Recognition of an archaeal restriction endonuclease by a nanobody

The target is an archaeal restriction endonuclease, or possibly one domain of it: MEEEQDLKDLAASFLIPFLKEDRKKVKMIKDVKRETKNGKEYKFDFLILDEELNEEIGVLCKDWNRSISVNVVNSFVKTIKNLDLSFGIMIADKFSGPARVREENCDSLALINRGQMINWLQLKEENLSL

The starting binder is a nanobody (VHH) of 123 residues: QVQLQESGGGLVQAGGSLRLSCTASGRLPIGYNRGWFRQAPGKDREFVAAILWDGGTIDNAGSVKGRFTISRDNAKNTVYLQMNSLKPEDTAVYYCAAFRGGSYDVLGPNTYWGQGTQVTVSS

Backbone model:
């Protein structure tokens, strides 16, 4: 069994460089609680603030040994909507086929796996070496 | 809200080259891929090439292998299709797209499409 980098730590190193590709003023807040008007509380591993666009992006890391189901993704989409956030990113090792179909049908959601973050970071580093 | 605009099409002799550009006029959602499709008269739309948001590239090996290269300039919000060694059968309207997923034969309902640019390759 190979020991992998902690998913939340990898996400922390990935998110800001990735979002700064087309966003000028972003900052990240770790371990955030947000509350709806009805007082229902939700937790995120990160909240990204885009201060130029006045947008908020909720990030949830699911460090599970199995594929993330569409039901988990649907609950996350509902949370993003209930909190009136601009966008939601769910990060996990694997997403099910139905979860990926849900992503295709939702323009306020991105599902990002470990391999995708690693690939992006690796290519970014290669381009900086040029 | 996001609009894609192609440019760079035109008439070129067989064996020649063209570079197509596709600029997005707004911010695409996080995690979208960029790509090129083409449609010749009387034929179905055909996948040409894509650049994935995580940096990978893929092309239609059966029709364009080795002749077309996709690239992107994030600062300009633009993707390019460099087309070399053009053949008359490359004649088509070329569309850029921004999309989710990996089934390039059928893209989802939230796909953004450009209006298309004509490429005509004469013998």
């Amino acid at each position: 069994m190979e020991e992998e980098q902690d998913l939340k730590d990898l996400a922390a190193s990935f998110l800001i460089p990735f979002l700064k590709e087309d966003r000028k003023k972003v900052k990240m807040i770790k371990d955030v609680k947000r509350e709806t008007k009805n007082g229902k509380e939700y937790k995120f591993d990160f909240l990204i603030l885009d201060e130029e666009l006045n947008e908020e992006i909720g990030v949830l890391c699911k460090d599970w040994n199995r594929s993330i189901s569409v039901n988990v993704v649907n609950s996350f989409v509902k949370t993003i909507k209930n909190l009136d956030l601009s966008f939601g990113i769910m990060i996990a090792d694997k997403f099910s086929g139905p979860a990926r179909v849900r992503e295709e049908n939702c323009d306020s959601l991105a599902l990002i796996n470990r391999g995708q973050m690693i690939n992006w970071l690796q290519l970014k580093e290669e381009n900086l070496s040029l | 809200q996001v609009q894609l605009q192609e440019s760079g099409g035109g008439l070129v002799q067989a064996g020649g080259s063209l570079r197509l550009s596709c600029t997005a006029s707004g911010r695409l959602p996080i995690g979208y891929n960029r790509g090129w499709f083409r449609q010749a008269p009387g034929k179905d739309r055909e996948f040409v090439a894509a650049i994935l948001w995580d940096g990978g590239t893929i092309d239609n090996a059966g029709s364009v292998k080795g002749r077309f290269t996709i690239s992107r300039d994030n600062a300009k919000n633009t993707v390019y299709l460099q087309m070399n060694s053009l053949k008359p059968e490359d004649t088509a309207v070329y569309y850029c797209a921004a999309f989710r997923g990996g089934s390039y034969d059928v893209l989802g309902p939230n796909t953004y499409w450009g209006q298309g640019t004509q490429v005509t390759v004469s013998s």

The site on the target has a hydrophobic patch that includes Phe14, Phe18, Leu19, Phe87 and Ile112. Its polar parts include Glu21 to Arg23, the largely acidic stretch from Glu103 to Asp107, and a helix bearing Gln116 and Asn119. All three of the nanobody's complementarity-determining regions (CDRs) touch the site.

Numbering is sequential along each chain and follows no antibody scheme. Each candidate is made by mutating the parent sequence, meaning the best binder so far. All structures and binding effects here are computed, and would need to be confirmed by experiment.

1. The first candidate combines R27Y in CDR1 with W53V in CDR2. Arg27 forms a salt bridge with target Asp22 and lies against Arg23 and Leu53, while Trp53 covers target Phe14, Phe18, Ile112, Gln116 and Trp120. The variant is predicted to bind more strongly than the starting design, and it becomes the parent sequence. Tyr27 retains only target Leu53 and Val53 only Phe18, but binder Asp54 gains hydrogen bonds to target Asn119 and the Trp120 backbone. The smaller valine may let CDR2 settle closer, and removing Arg27 may relieve repulsion from target Arg23.

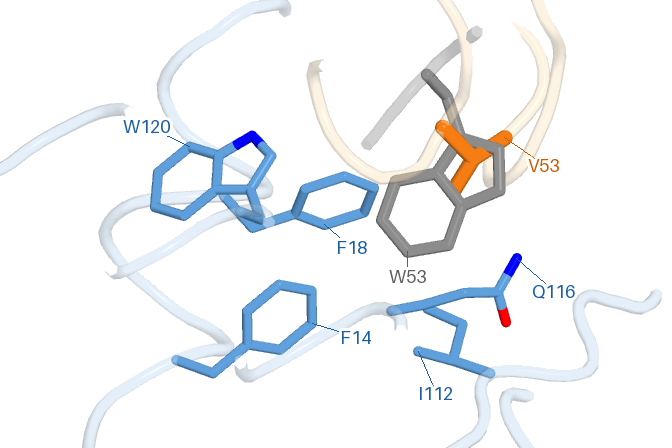
W53V is shown with the old side chain in gray, the new one in orange, and target Phe14, Phe18, Ile112, Gln116 and Trp120 in blue. These views use one predicted model apiece and draw its polar contacts as dashes; the text follows the consensus of the predictions, so the two can differ.

2. G31E changes a CDR1 glycine that grazes target Ala110. R100K changes a CDR3 arginine that forms a salt bridge with target Glu103 and hydrogen bonds to the backbone of Glu103 and Leu109. In the prediction, the pair appears to impair binding severely, and it is dropped. No reliable bound structure emerges. Lysine preserves the charge, so a glutamate beside the hydrophobic patch is the likelier cause.

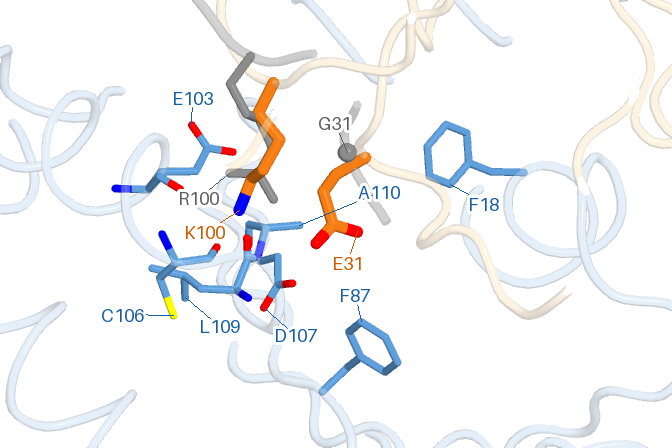
R100K and G31E are overlaid on the parent's pose, near target Phe18, Glu103, Leu109 and Ala110.

3. R34M and D54I replace Arg34, which just reaches target Asp22, and Asp54, which rests on target Gln116 and hydrogen-bonds to Asn119 and Trp120. Introduced into the binder, they give a predicted affinity that is badly compromised. The binder's placement is uncertain. Isoleucine cannot make the aspartate's side-chain bond to target Asn119 and may offer nothing in exchange, although losing Arg34 could also matter.

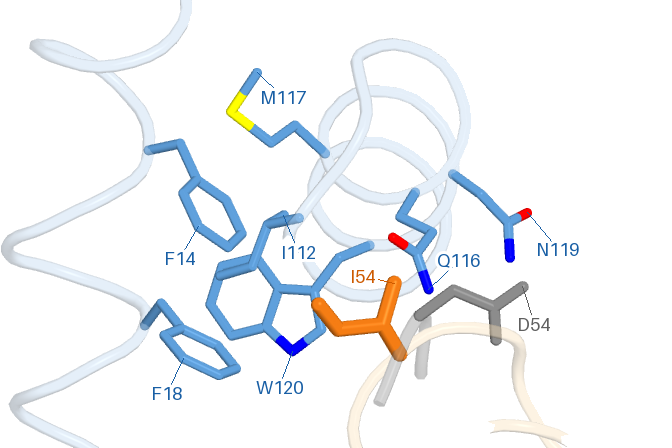
D54I is shown among target Phe14, Phe18, Gln116, Asn119 and Trp120.

4. L28Q alters a leucine at the fringe of target Asp22 and Arg23, and R100Y alters the arginine paired with target Glu103. Relative to the parent sequence, these mutations greatly weaken the modelled association. New contacts cannot be assigned with confidence. A neutral aromatic ring is probably a poor substitute for a cation among acidic side chains and backbone carbonyls.

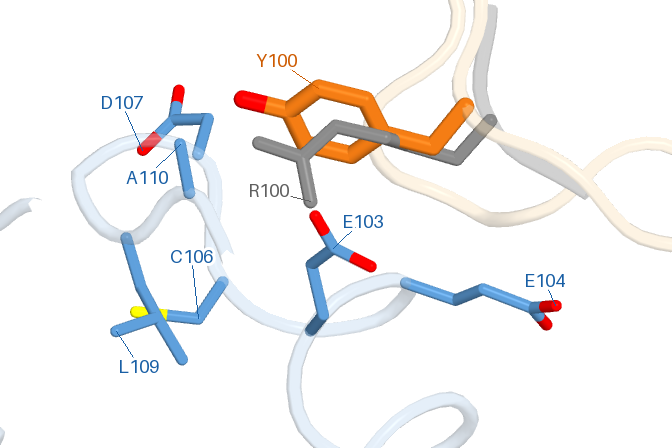
R100Y is superimposed on the parent's pose beside target Glu103, Glu104 and Leu109.

5. This candidate carries I30W and P109N. Ile30 nestles among target Leu19, Arg23, Ile57, Phe87, Ile89 and Ala110, whereas Pro109 only brushes target Glu104 and Asn105. What the variant is expected to do to binding is reduce it sharply. It has no dependable docked arrangement, but a plausible reading is that tryptophan is too large for the pocket that isoleucine occupies.

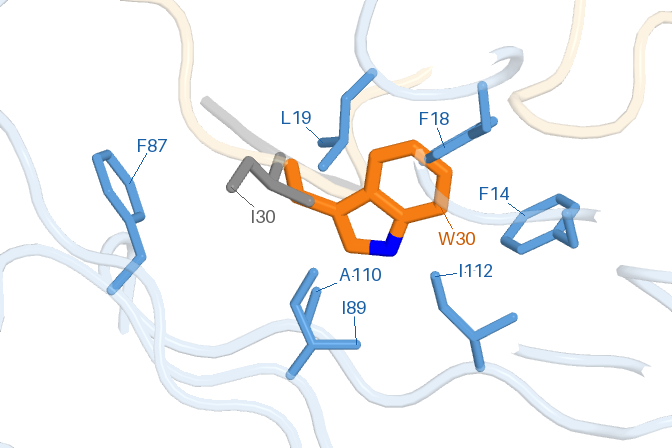
I30W is laid onto the parent's pose with target Phe18, Leu19, Phe87 and Ile89.

6. I30L puts an isomer into the same pocket, and N110R replaces an asparagine that bonds to the backbone of target Asn105 and leans on Asp107. The variant is predicted to show far weaker binding than the parent sequence. Its complex is poorly defined. The pocket may be sensitive to side-chain branching, or arginine may be too long to reproduce the asparagine's hydrogen bond, despite the acidic surroundings.

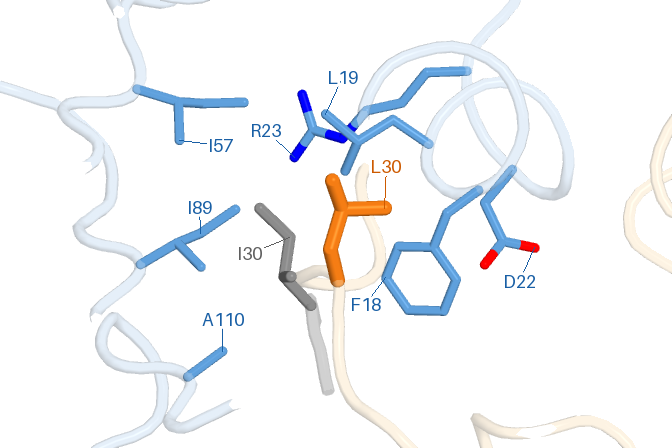
I30L appears on the parent's pose among target Leu19, Arg23, Ile57 and Ile89.

7. I30T changes the pocket isoleucine again, now with G56T at a CDR2 glycine that skims target Asn119 and Leu123. The combination appears to impair computed binding heavily, and it yields no trustworthy geometry. Threonine at position 30 would bring a hydroxyl into mostly nonpolar surroundings, while at position 56 it may restrict a backbone that relies on glycine's flexibility.

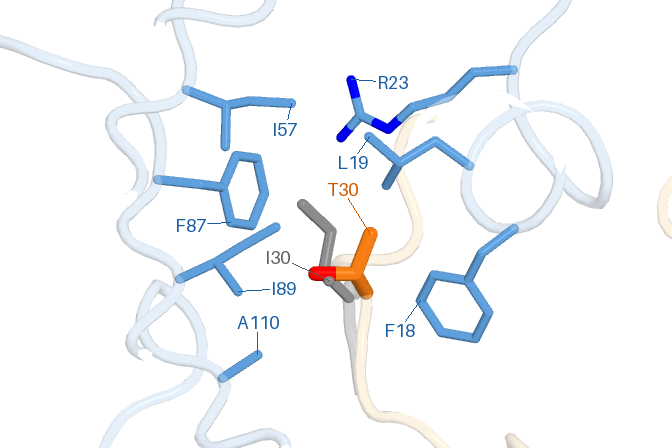
I30T is overlaid on the parent's pose with target Leu19, Ile57, Phe87 and Ile89.

8. D54L removes the aspartate bonded to target Asn119, and P109S removes the proline lying lightly against target Glu104 and Asn105. Together they leave the predicted affinity severely compromised, with no settled binding mode. As in candidate 3, an aliphatic side chain at position 54 may fail to repay the lost hydrogen bond. Serine could also loosen CDR3.

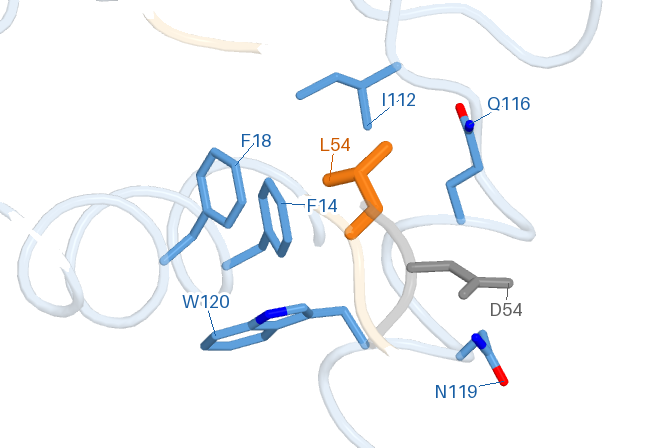
D54L is shown with target Phe14, Phe18, Ile112, Gln116 and Asn119.

9. G31A and G101D add side chains to glycines in marginal contact with target Ala110 and Glu104, respectively. Relative to the parent sequence, they weaken the computed association by a wide margin. The model cannot place this binder reliably. Position 31 may lack room even for a methyl group, and Asp101 would bring negative charge toward an acidic surface.

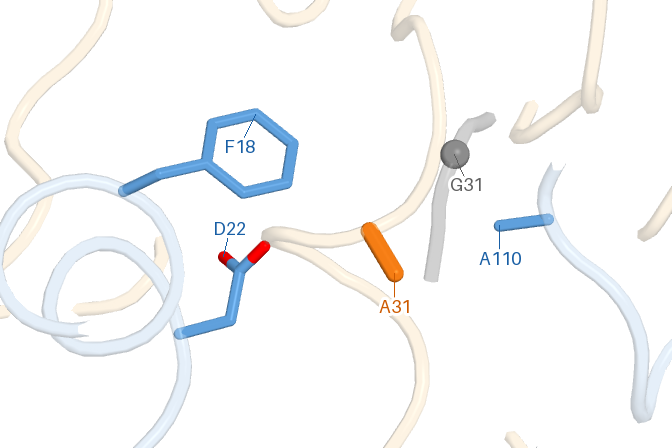
G31A is set on the parent's pose beside target Phe18, Asp22 and Ala110.

10. G56I replaces the glycine near target Asn119 and Leu123, while R100S replaces the arginine that engages target Glu103 and Leu109. The predicted effect on binding is a large reduction. No clear interface is available to inspect. Serine probably lacks the reach and charge to serve at position 100, and a branched residue at position 56 may strain CDR2.

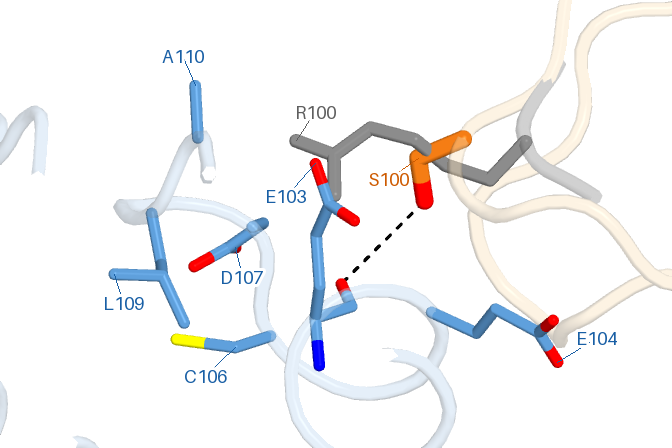
R100S is shown with target Glu103, Glu104, Cys106 and Leu109.

11. D54Y is paired with R100K. In the parent sequence, Asp54 meets target Gln116, Asn119 and Trp120, and Arg100 meets target Glu103, Glu104 and Leu109. After these mutations, the binder is predicted to hold the target more tightly, and this candidate becomes the parent sequence. Tyr54 keeps the backbone hydrogen bonds to target Asn119 and Trp120 and extends onto Phe14, Phe18 and Ile112, the surface once covered by binder Trp53. Lys100 loses the salt bridge but bonds to the target backbone at Glu103, Cys106 and Leu109. Binder Tyr27 and Gly55 also gain hydrogen bonds, to target Glu52 and Asn119 respectively. Aromatic packing is a plausible source of the gain, although neither mutation is tested alone. The tolerance of lysine here adds to the suspicion on G31E in candidate 2.

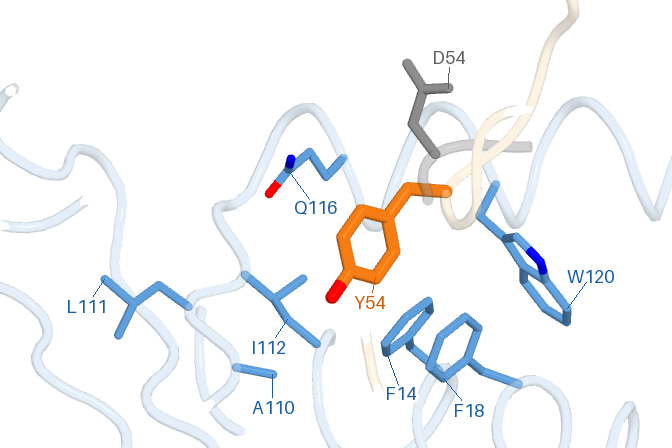
D54Y is shown among target Phe14, Phe18, Ile112, Gln116 and Trp120.

12. G55N changes the glycine whose backbone bonds to target Asn119, and N110S changes the asparagine that contacts target Asn105 and Asp107. What this variant does to predicted binding is reduce it greatly. Asn55 merely rests against target Asn119, and Ser110 bonds to the backbone of target Glu104 instead of Asn105. Binder Tyr54 also loses its contact with target Phe14 and its bond to Asn119, which suggests that both CDR2 and CDR3 are disturbed.

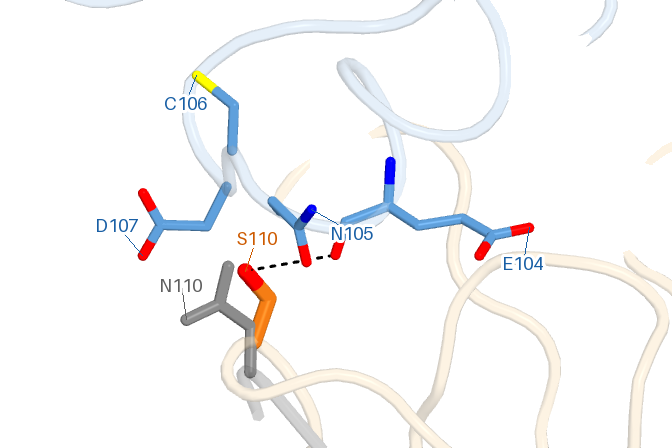
N110S is shown beside target Glu104, Asn105, Cys106 and Asp107.

13. I30V shortens the isoleucine that now touches target Leu19, Arg23, Ile57 and Phe87, and G101Y enlarges the glycine at the edge of target Glu104. The variant is expected to bind more weakly than the parent sequence. Val30 keeps target Phe87 but trades the other contacts for Phe18 and Ala110, while Tyr101 hardly reaches target Glu103. Valine probably fills the pocket less completely, with little compensation from the tyrosine.

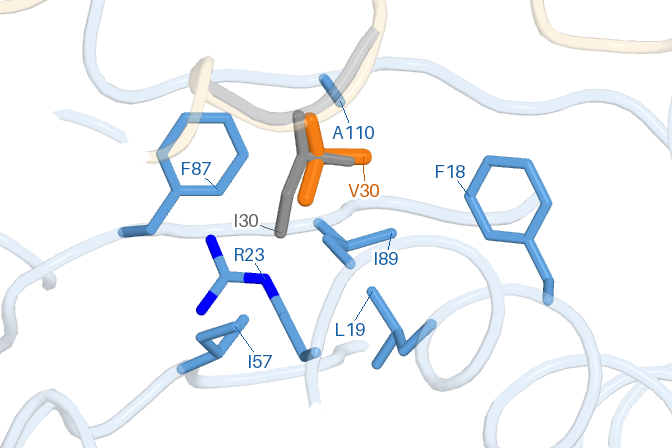
I30V is shown with target Phe18, Leu19, Ile57, Phe87 and Ala110.

14. I30D and N110K introduce charges at the pocket isoleucine and at the asparagine bonded to target Asn105. They appear to impair modelled binding drastically, leaving no credible complex. Burying a carboxylate among target Leu19, Ile57 and Phe87 is likely to be costly because it must shed its water, and lysine may not preserve the asparagine's bond.

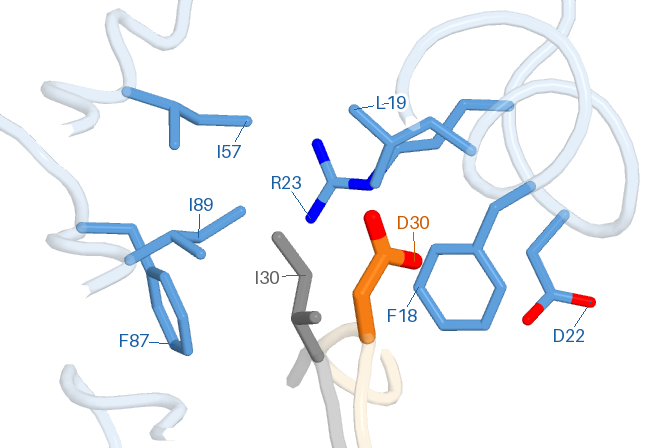
I30D is superimposed on the parent's pose among target Leu19, Arg23, Ile57 and Phe87.

15. I30T returns at the pocket position, this time with G102S at a glycine that grazes target Glu104. After these mutations, the binder is expected to hold the target more loosely than the parent sequence does. Thr30 touches target Phe18 and Phe87 but no longer Leu19, Arg23 or Ile57, and Ser102 stays peripheral. The resemblance to valine suggests a cost of shortening the side chain. The predicted loss is milder than in candidate 7, although both the parent and the accompanying mutation differ.

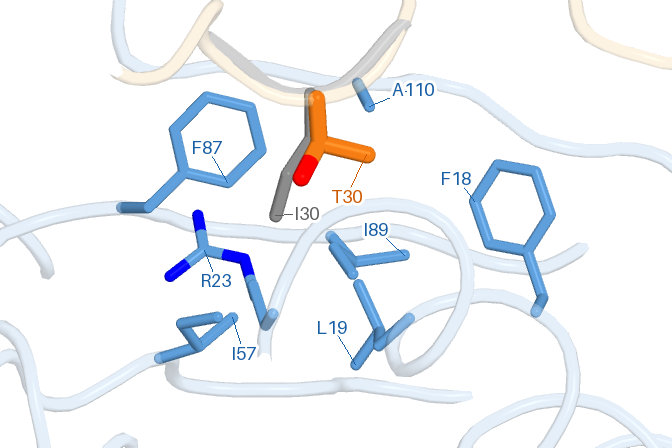
I30T is shown with target Phe18, Leu19, Arg23, Ile57 and Phe87.

16. I30Y places a ring at the pocket position, and G55S replaces the glycine bonded to target Asn119. Introduced into the binder, they give a computed affinity that is far lower. The bound orientation is unresolved. Tyrosine may overfill the pocket, as proposed for tryptophan, and serine may distort the CDR2 backbone.

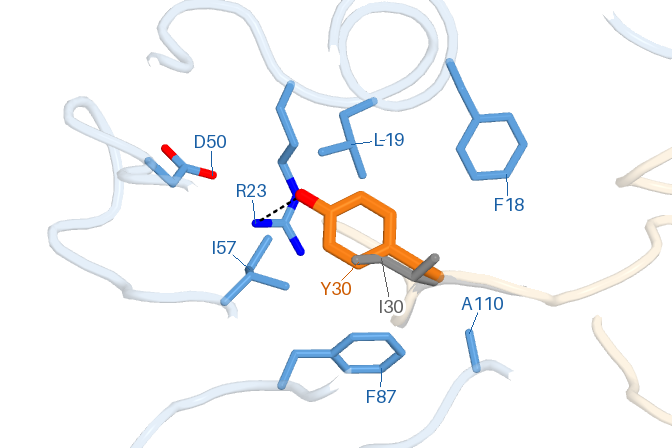
I30Y is laid onto the parent's pose near target Leu19, Arg23, Asp50, Ile57 and Phe87.

17. Y27T and L28V alter neighbors in CDR1. Tyr27 hydrogen-bonds to target Glu52 and lies against Leu53, whereas Leu28 has no persistent target contact. The pair leaves the predicted association essentially unaltered, and the parent sequence is retained. Thr27 keeps the contact with target Leu53 without bonding to Glu52, and binder Gly55 loses its bond to target Asn119. Both hydrogen bonds therefore seem dispensable, perhaps offset by renewed contact between binder Ile30 and target Ile89.

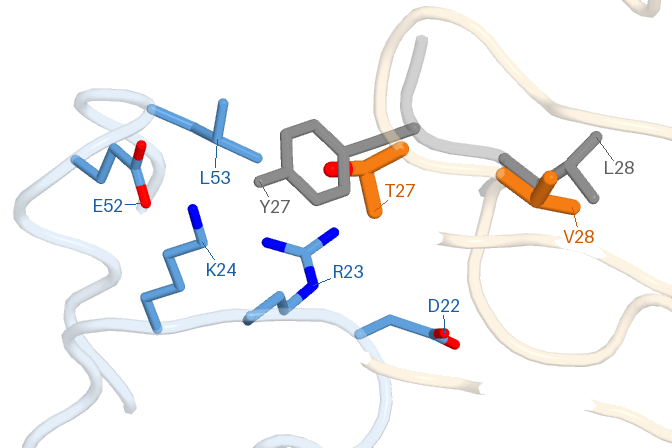
Y27T and L28V are shown beside target Asp22, Arg23, Lys24, Glu52 and Leu53.

18. Y54E replaces the ring lying on target Phe14, Phe18, Ile112 and Gln116, and G56T replaces a glycine in faint contact with target Leu123. What the variant does to computed binding is reduce it steeply. No convincing arrangement is found. Glutamate would exchange aromatic packing for a charge beside hydrophobic residues, and threonine may again constrain the loop.

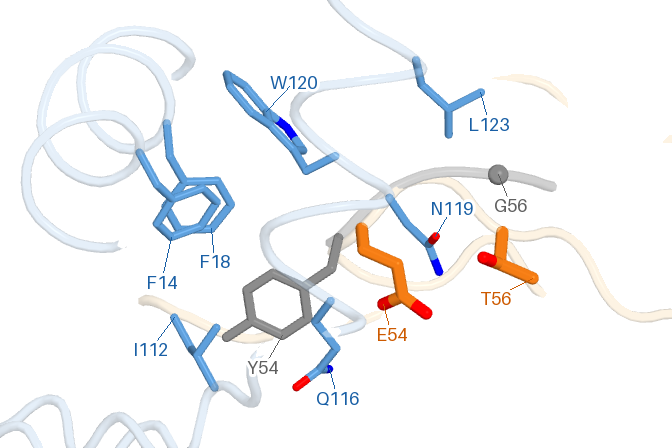
Y54E and G56T are shown with target Phe14, Phe18, Ile112, Asn119 and Leu123.

The best design is candidate 11, which carries R27Y, W53V, D54Y and R100K: QVQLQESGGGLVQAGGSLRLSCTASGYLPIGYNRGWFRQAPGKDREFVAAILVYGGTIDNAGSVKGRFTISRDNAKNTVYLQMNSLKPEDTAVYYCAAFKGGSYDVLGPNTYWGQGTQVTVSS

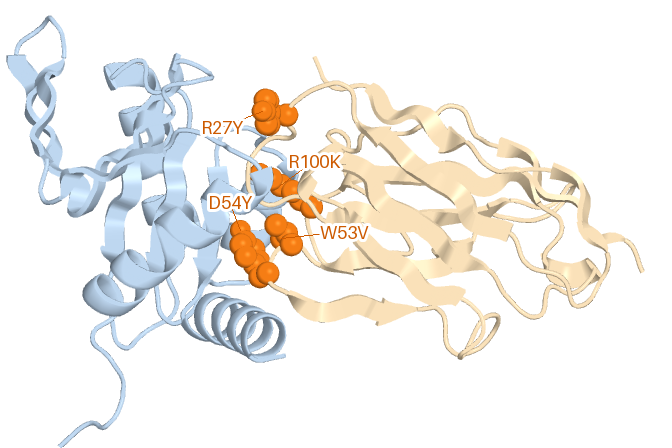
The final complex is shown with the target in pale blue, the binder in pale orange, and the side chains that differ from the start as orange spheres.

This design is predicted to bind better than the starting nanobody, with moderate confidence in its interface. Because every candidate carries two mutations, preferences at single positions remain inferences.

The predictions favor a binder that meets the hydrophobic patch with isoleucine at position 30, against target Leu19, Ile57 and Phe87, and with a compact Val53 beside an aromatic Tyr54, which covers target Phe14, Phe18 and Ile112 while its backbone bonds to Asn119 and Trp120. At the acidic stretch they favor a long cation, lysine or arginine, at binder position 100, and asparagine at 110 to bond to the backbone of target Asn105. Binder Tyr32 and Tyr112 add hydrogen bonds to target Asp107, and framework Arg72 and Asn74 engage target Asp22 and Glu21, although none of these is varied. Binder positions 27 and 28 seem more permissive, with either tyrosine or threonine at 27 reaching target Leu53.

The predictions disfavor replacing Ile30, even conservatively, putting isoleucine, leucine or glutamate at position 54, and removing the charge at 100. They also argue for keeping binder Pro109 and the glycines at 31, 55, 56, 101 and 102, which touch the target only lightly but may give the loops the shapes this site requires.